Interviewer: The target is small ribosomal subunit protein bS6 from Candidatus Paceibacterota: MSLKILPKKEIRAYELTLLLPANLTSDELETARGELRELLKKHQATITEEADWGRKYLAYTIKHTGTRHNEANYLHWIVSTAPKQIAKLEFELHNAPRVIRHLLVVAEPKKNPAPTPTEEKQAV

The starting nanobody, numbered sequentially along its chain, is: QVQLVESGGGLVQVGGSLRLSCVVSGSTLGIKLMGWYRQAPGKRREMVADIFSDGFILYAGSVKGRFTISRDNAKKTSYLQMNNVKPEDTGVYYCRLELRGVYWGQGTQVTVSS

The two are predicted to dock like this:
Amino acid sequence: MSLKILPKKEIRAYELTLLLPANLTSDELETARGELRELLKKHQATITEEADWGRKYLAYTIKHTGTRHNEANYLHWIVSTAPKQIAKLEFELHNAPRVIRHLLVVAEPKKNPAPTPTEEKQAV
Amino acid sequence: QVQLVESGGGLVQVGGSLRLSCVVSGSTLGIKLMGWYRQAPGKRREMVADIFSDGFILYAGSVKGRFTISRDNAKKTSYLQMNNVKPEDTGVYYCRLELRGVYWGQGTQVTVSS
């Protein structure tokens, strides 16, 4: 009889929105992406898509970790992991100094054939 | 089951204004983000505006200063106020909701005429 150590009926797909500071250089942005990939790997999360939706503009200047921001780099990733990892990921993302905001929501399984907006880039 | 219904689209003259509404029906426990996207003929759908549950707001550069997103939590409604519209604002506008998952409305047409 095999013990299902993870009767984890579900590795689930999640949409991960990440807002990073707009003042990062291209090299710094890639470094930040690498740090985020390692954070996800630490929590057994597999990134299946990485998209960069480009520069977005805040309605108001905000202060985050002592720095003021009026725009951000908007990243949109698809991540697969066990639901039990989500609380830890939320905590670590909330405490990541370069992440202004994040959202982690269950990715919609195919339900309606409504078109999806994308400025997708090939995942690395 | 969650459904999104957009309204308020139509014909508007260049420089005019239009207000789009998106009403959410069904369970809205734990809404994280409401947004507006648009798709012009022959182009890919693009993000226009997002409003997070904590009131944090983002805009595409092409609409910043002209469009305003807002929400009314009691009415489960998101609004997009479109001011000083331009011909390039023509397209189908979709409401997007991030909740337990991602949900889309059916779209509402906005046509800017000279």

Designer: Every structure and binding effect here is computed, not measured.

Interviewer: Does L33Y+R100G weaken binding?

Designer: Yes, predicted binding falls sharply. In the starting design, CDR1 residue L33 rests against target L103, and CDR3 residue R100 makes a backbone hydrogen bond with target V106. The candidate has no reliable modelled placement, and neither mutation can be blamed alone.

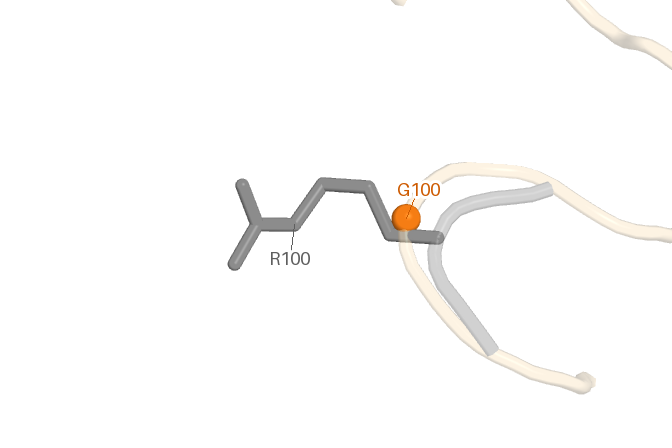
R100G, with the old side chain gray and the new residue orange; target residues, blue in other close-ups, are too distant to appear. These views use one predicted model apiece and draw its polar contacts as dashes; the description keeps to bonds found in a majority of the models.

Interviewer: What consequence does Y103R have for binding?

Designer: Binding is predicted to become weaker. In CDR3, Y103 only grazes target E108 and K111, while arginine grazes target N112. Such faint contacts don't explain the loss.

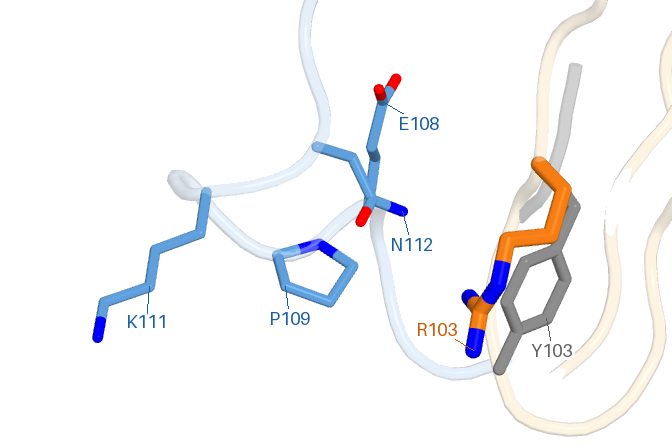
Y103R beside target E108, P109, K111 and N112.

Interviewer: What happens to binding in the F52Y+Y59A candidate?

Designer: It likely drops a long way, with no convincing complex predicted. Both positions are in CDR2. F52 lies against target L103, while Y59 touches target A59 and pairs its backbone with target Y57. Either the added hydroxyl or the lost ring could be responsible.

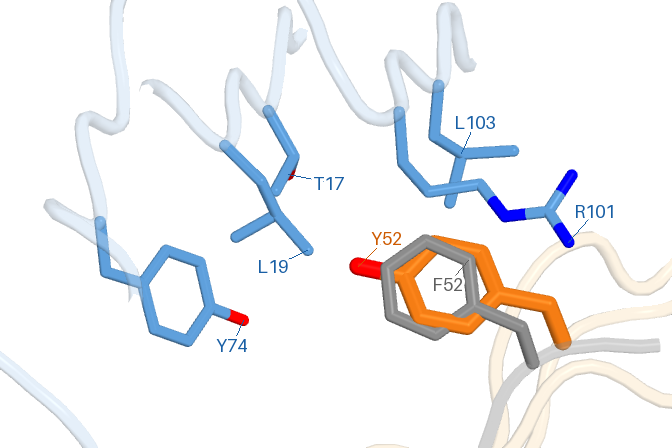
F52Y among target T17, L19, Y74, R101 and L103.

Interviewer: Does F52D show enhanced affinity over the working design?

Designer: No, predicted affinity is greatly diminished, and the binder's placement becomes uncertain. A charged aspartate is probably a poor substitute for a nonpolar ring against target L103.

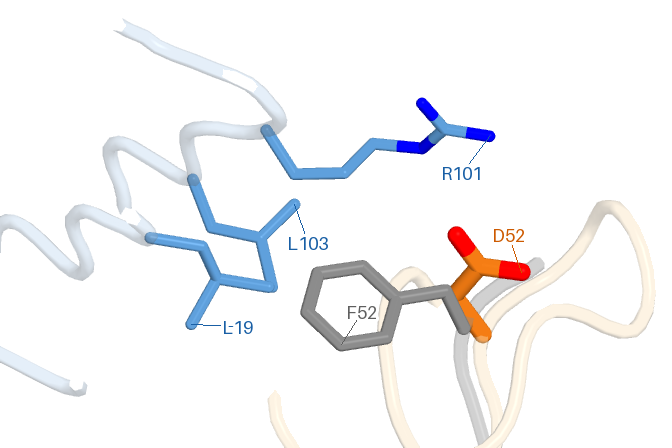
F52D overlaid on the earlier pose, near target L19, R101 and L103.

Interviewer: Does F56E weaken binding?

Designer: Yes, severely, according to the prediction. F56 in CDR2 nestles against target L19, L58, I62 and R101. Glutamate yields no dependable complex, suggesting that this largely greasy patch disfavors a charge, even with an arginine nearby.

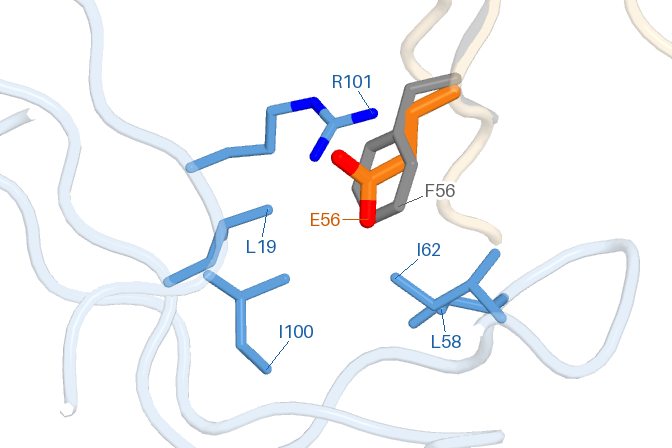
F56E overlaid on the earlier pose, among target L19, L58, I62, I100 and R101.

Interviewer: What does F52I do to binding?

Designer: Predicted binding becomes stronger, and this is now the working design. Isoleucine keeps the contact with target L103, so an aromatic ring seems unnecessary for it. Nearby, binder F56 trades target L58 for target I100, and binder L58 loses contact with target Y74. These shifts don't clearly account for the gain.

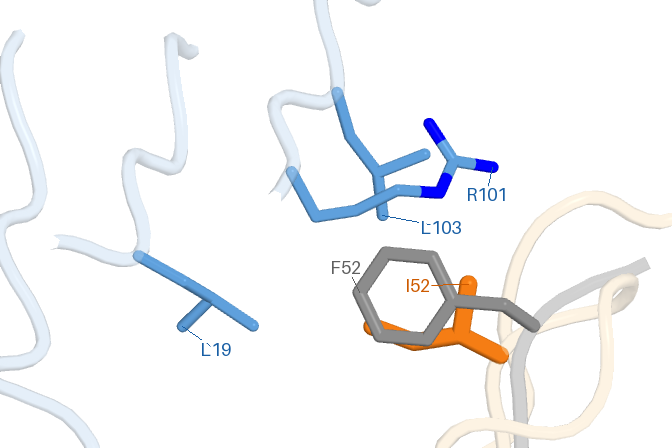
F52I beside target L19, R101 and L103.

Interviewer: What happens to binding with S53Y+L99P?

Designer: It is expected to go down steeply. S53 in CDR2 merely brushes target R101, as L99 in CDR3 does target V105. The candidate cannot be placed reliably. Tyrosine might crowd the interface or proline might distort the loop, but their effects aren't separated.

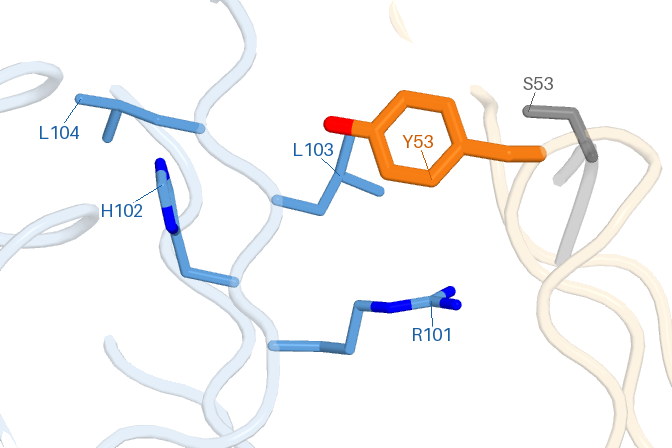
S53Y near target R101, H102, L103 and L104.

Interviewer: Does F56M+R100S show higher affinity than the working design?

Designer: Yes, modelled affinity is enhanced, and both mutations are carried forward. Methionine keeps target I62 and R101, gives up target L19 and I100, and reaches target L58. Its flexible, nonpolar chain plausibly suits this patch. Binder position 100 only skims target V106 before and after, while binder K32 regains a hydrogen bond to the backbone of target L104. Neither mutation earns the credit alone.

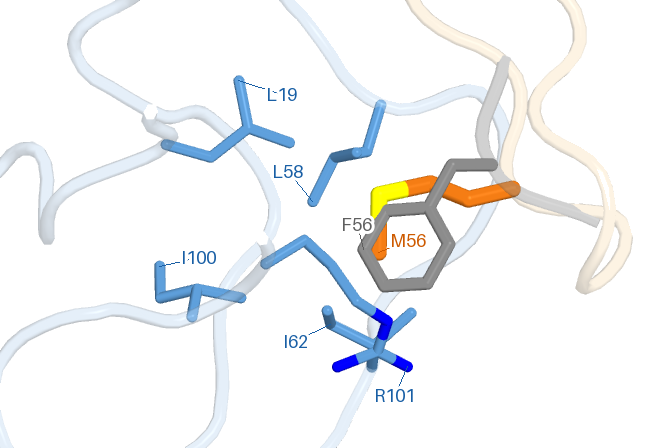
F56M among target L19, L58, I62, I100 and R101.

Interviewer: Does L33E+S100N weaken binding?

Designer: Yes, the predicted loss is large, with no trustworthy complex. Binder L33 leans on target L103, whereas S100 hardly meets target V106. A charge beside that target leucine is a plausible cause, though the asparagine may contribute.

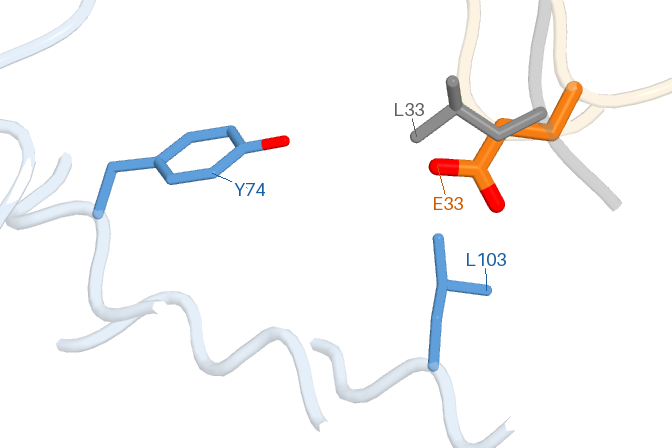
L33E overlaid on the earlier pose, beside target Y74 and L103.

Interviewer: What consequence does Y59R have?

Designer: Computed binding becomes much weaker, and the binder finds no settled position. Y59 bonds to target Y57 through its backbone, which arginine could also do, so that contact doesn't explain the result. Perhaps the tyrosine helps hold this stretch of the binder in shape.

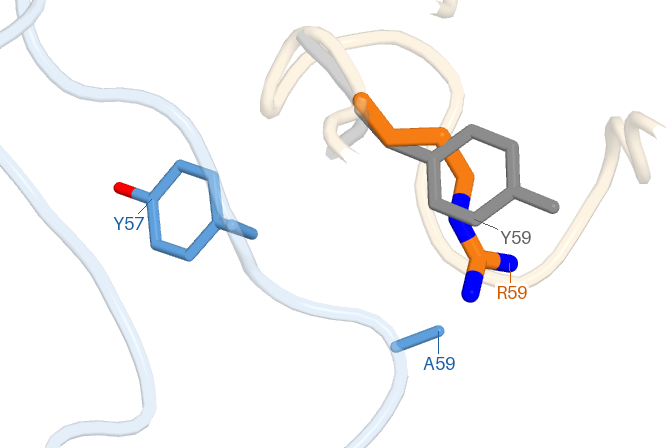
Y59R overlaid on the earlier pose, near target Y57 and A59.

Interviewer: What happens to binding in the I52L+Y59N candidate?

Designer: It likely falls heavily, and no reliable complex is predicted. Beforehand, I52 touches target L103 and Y59 pairs with target Y57. Leucine is a conservative replacement, and every candidate so far lacking Y59 fares badly. That casts suspicion on Y59N without isolating it.

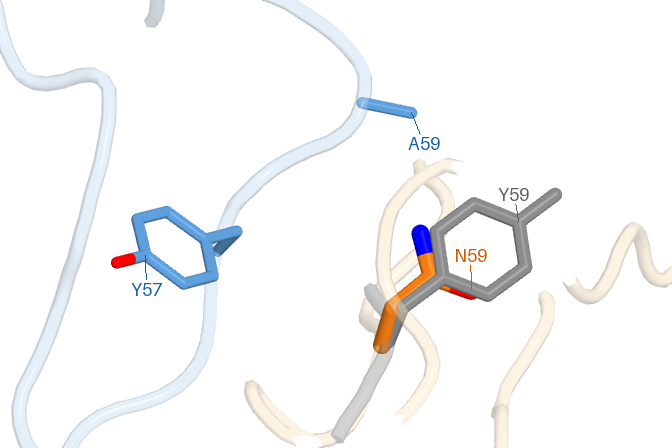
Y59N beside target Y57 and A59.

Interviewer: Does I52W show enhanced affinity over the working design?

Designer: Yes, predicted affinity rises, and I52W joins the working design. Where isoleucine reaches only target L103, tryptophan also covers target T17, L19, R101 and H102. Its broad ring probably helps by spanning more of the target's sheet. Binder K32 exchanges its hydrogen bond to target L104 for contact with target L103, and binder M56 swaps target I62 for target L19.

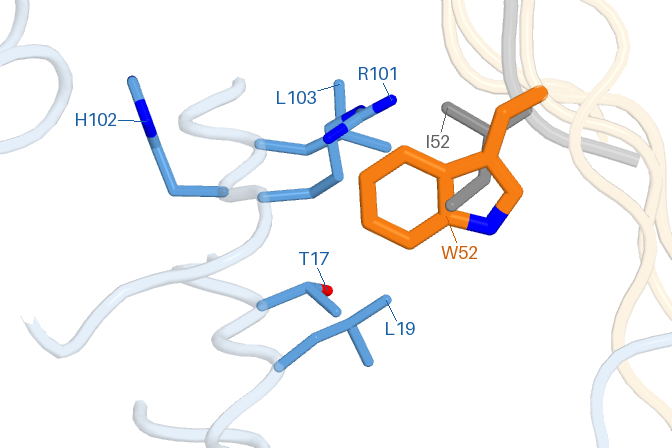
I52W among target T17, L19, R101, H102 and L103.

Interviewer: Does L58S weaken binding?

Designer: Yes, by a wide predicted margin. Binder L58 in CDR2 sits against target L19, K56, L58 and Y74. Serine keeps target L58 and hydrogen bonds to target Y74, which apparently cannot make up for the lost nonpolar packing. Binder W52 also loses target T17 and H102, while binder M56 and E98 shift their contacts.

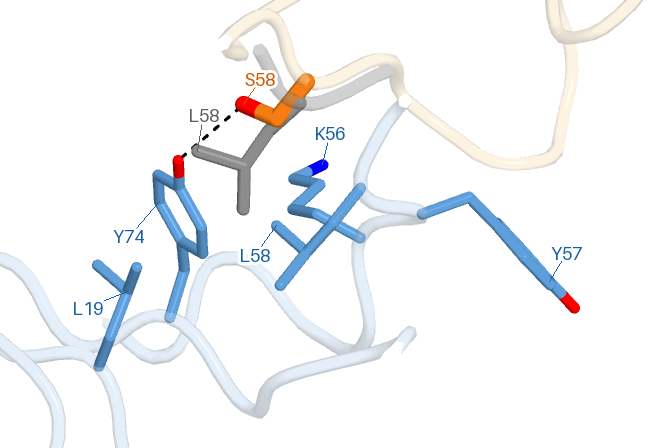
L58S among target L19, K56, Y57, L58 and Y74.

Interviewer: What effect does V102P have on binding?

Designer: Binding is predicted to become far weaker. At this CDR3 position, valine and proline both touch target E15, so the contacts offer no explanation. Proline restricts the backbone and removes its amide hydrogen, which might disturb the loop.

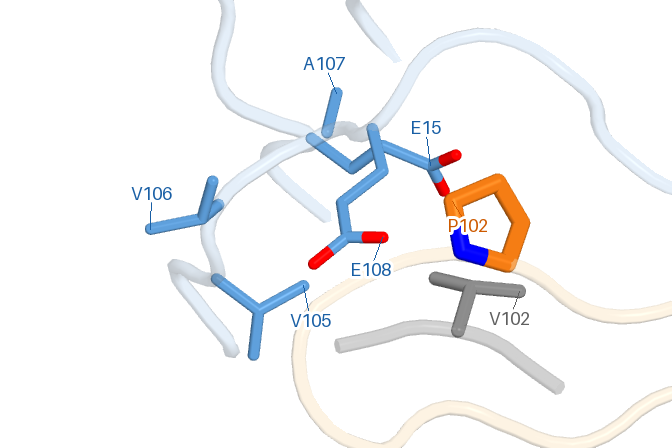
V102P near target E15, V105, V106, A107 and E108.

Interviewer: What happens to binding with G55A?

Designer: It is expected to stay about level, so the working design keeps glycine. Either residue at this CDR2 position hydrogen bonds through its backbone to target Y60, and the added methyl seems tolerated. Binder V102 gains a backbone hydrogen bond with target V106, to no evident benefit.

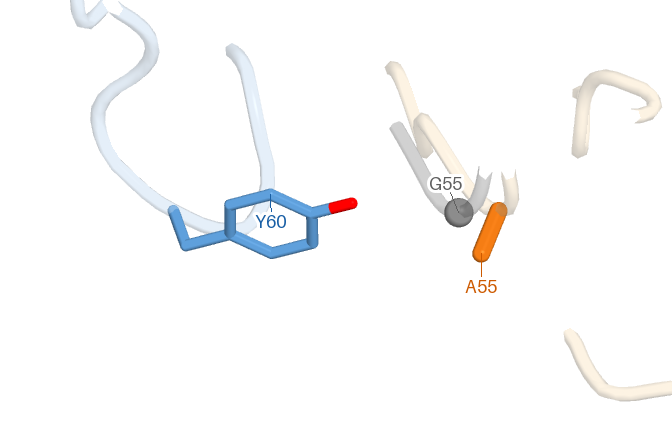
G55A beside target Y60.

Interviewer: Does L99V improve affinity over the working design?

Designer: No, predicted affinity is comparable, and leucine stays. Both side chains make only glancing contact with target V105, which fits a neutral exchange at the edge of the interface.

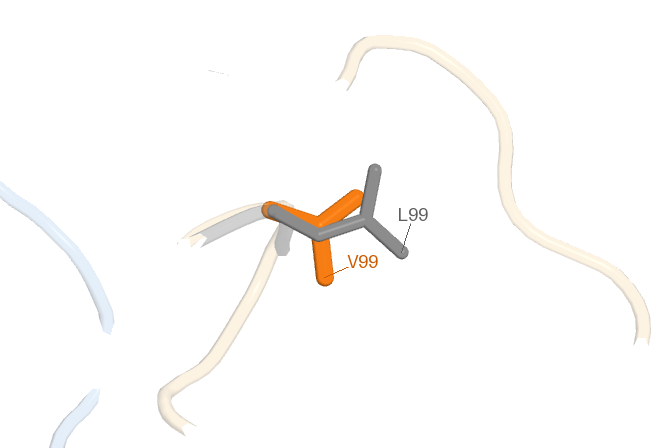
L99V, with no target residue near enough to be drawn.

Interviewer: Which design comes out best overall?

Designer: The one carrying F52W+F56M+R100S. It is predicted to bind far better than the start, with a confidently modelled interface: QVQLVESGGGLVQVGGSLRLSCVVSGSTLGIKLMGWYRQAPGKRREMVADIWSDGMILYAGSVKGRFTISRDNAKKTSYLQMNNVKPEDTGVYYCRLELSGVYWGQGTQVTVSS

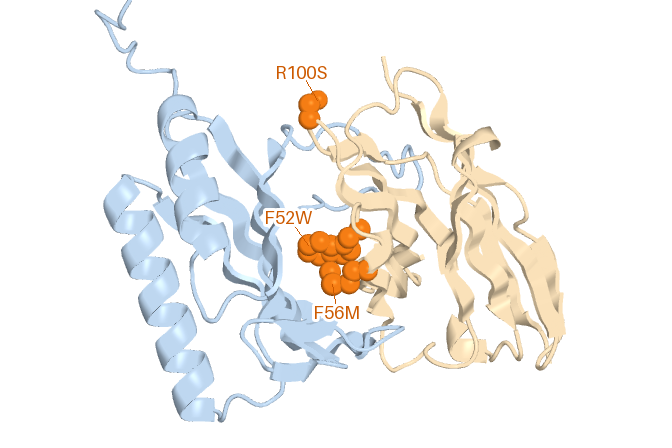
The whole final complex, with the target pale blue, the binder pale orange and the side chains that differ from the start as orange spheres.

Interviewer: What does this target want from a binder?

Designer: The predictions favor nonpolar CDR2 side chains covering the sheet around target L19, L58 and L103. On the binder, that means tryptophan at 52, leucine at 58 and a hydrophobic residue at 56, where methionine's advantage is seen only alongside R100S. They also favor keeping binder Y59 and probably L33, though the latter changes only in paired mutations.

Polar contacts surround this patch in the model. Binder I57 and Y59 pair their backbones with target A59 and Y57, and binder D50 hydrogen bonds to target Y74. Binder D54 and R96 form salt bridges with target R101 and E15, although no candidate tests them.

The predictions argue against acidic residues at binder positions 52 and 56, serine at 58, arginine at 59 or 103, and proline at 102. The small changes G55A and L99V appear tolerated but bring no predicted gain.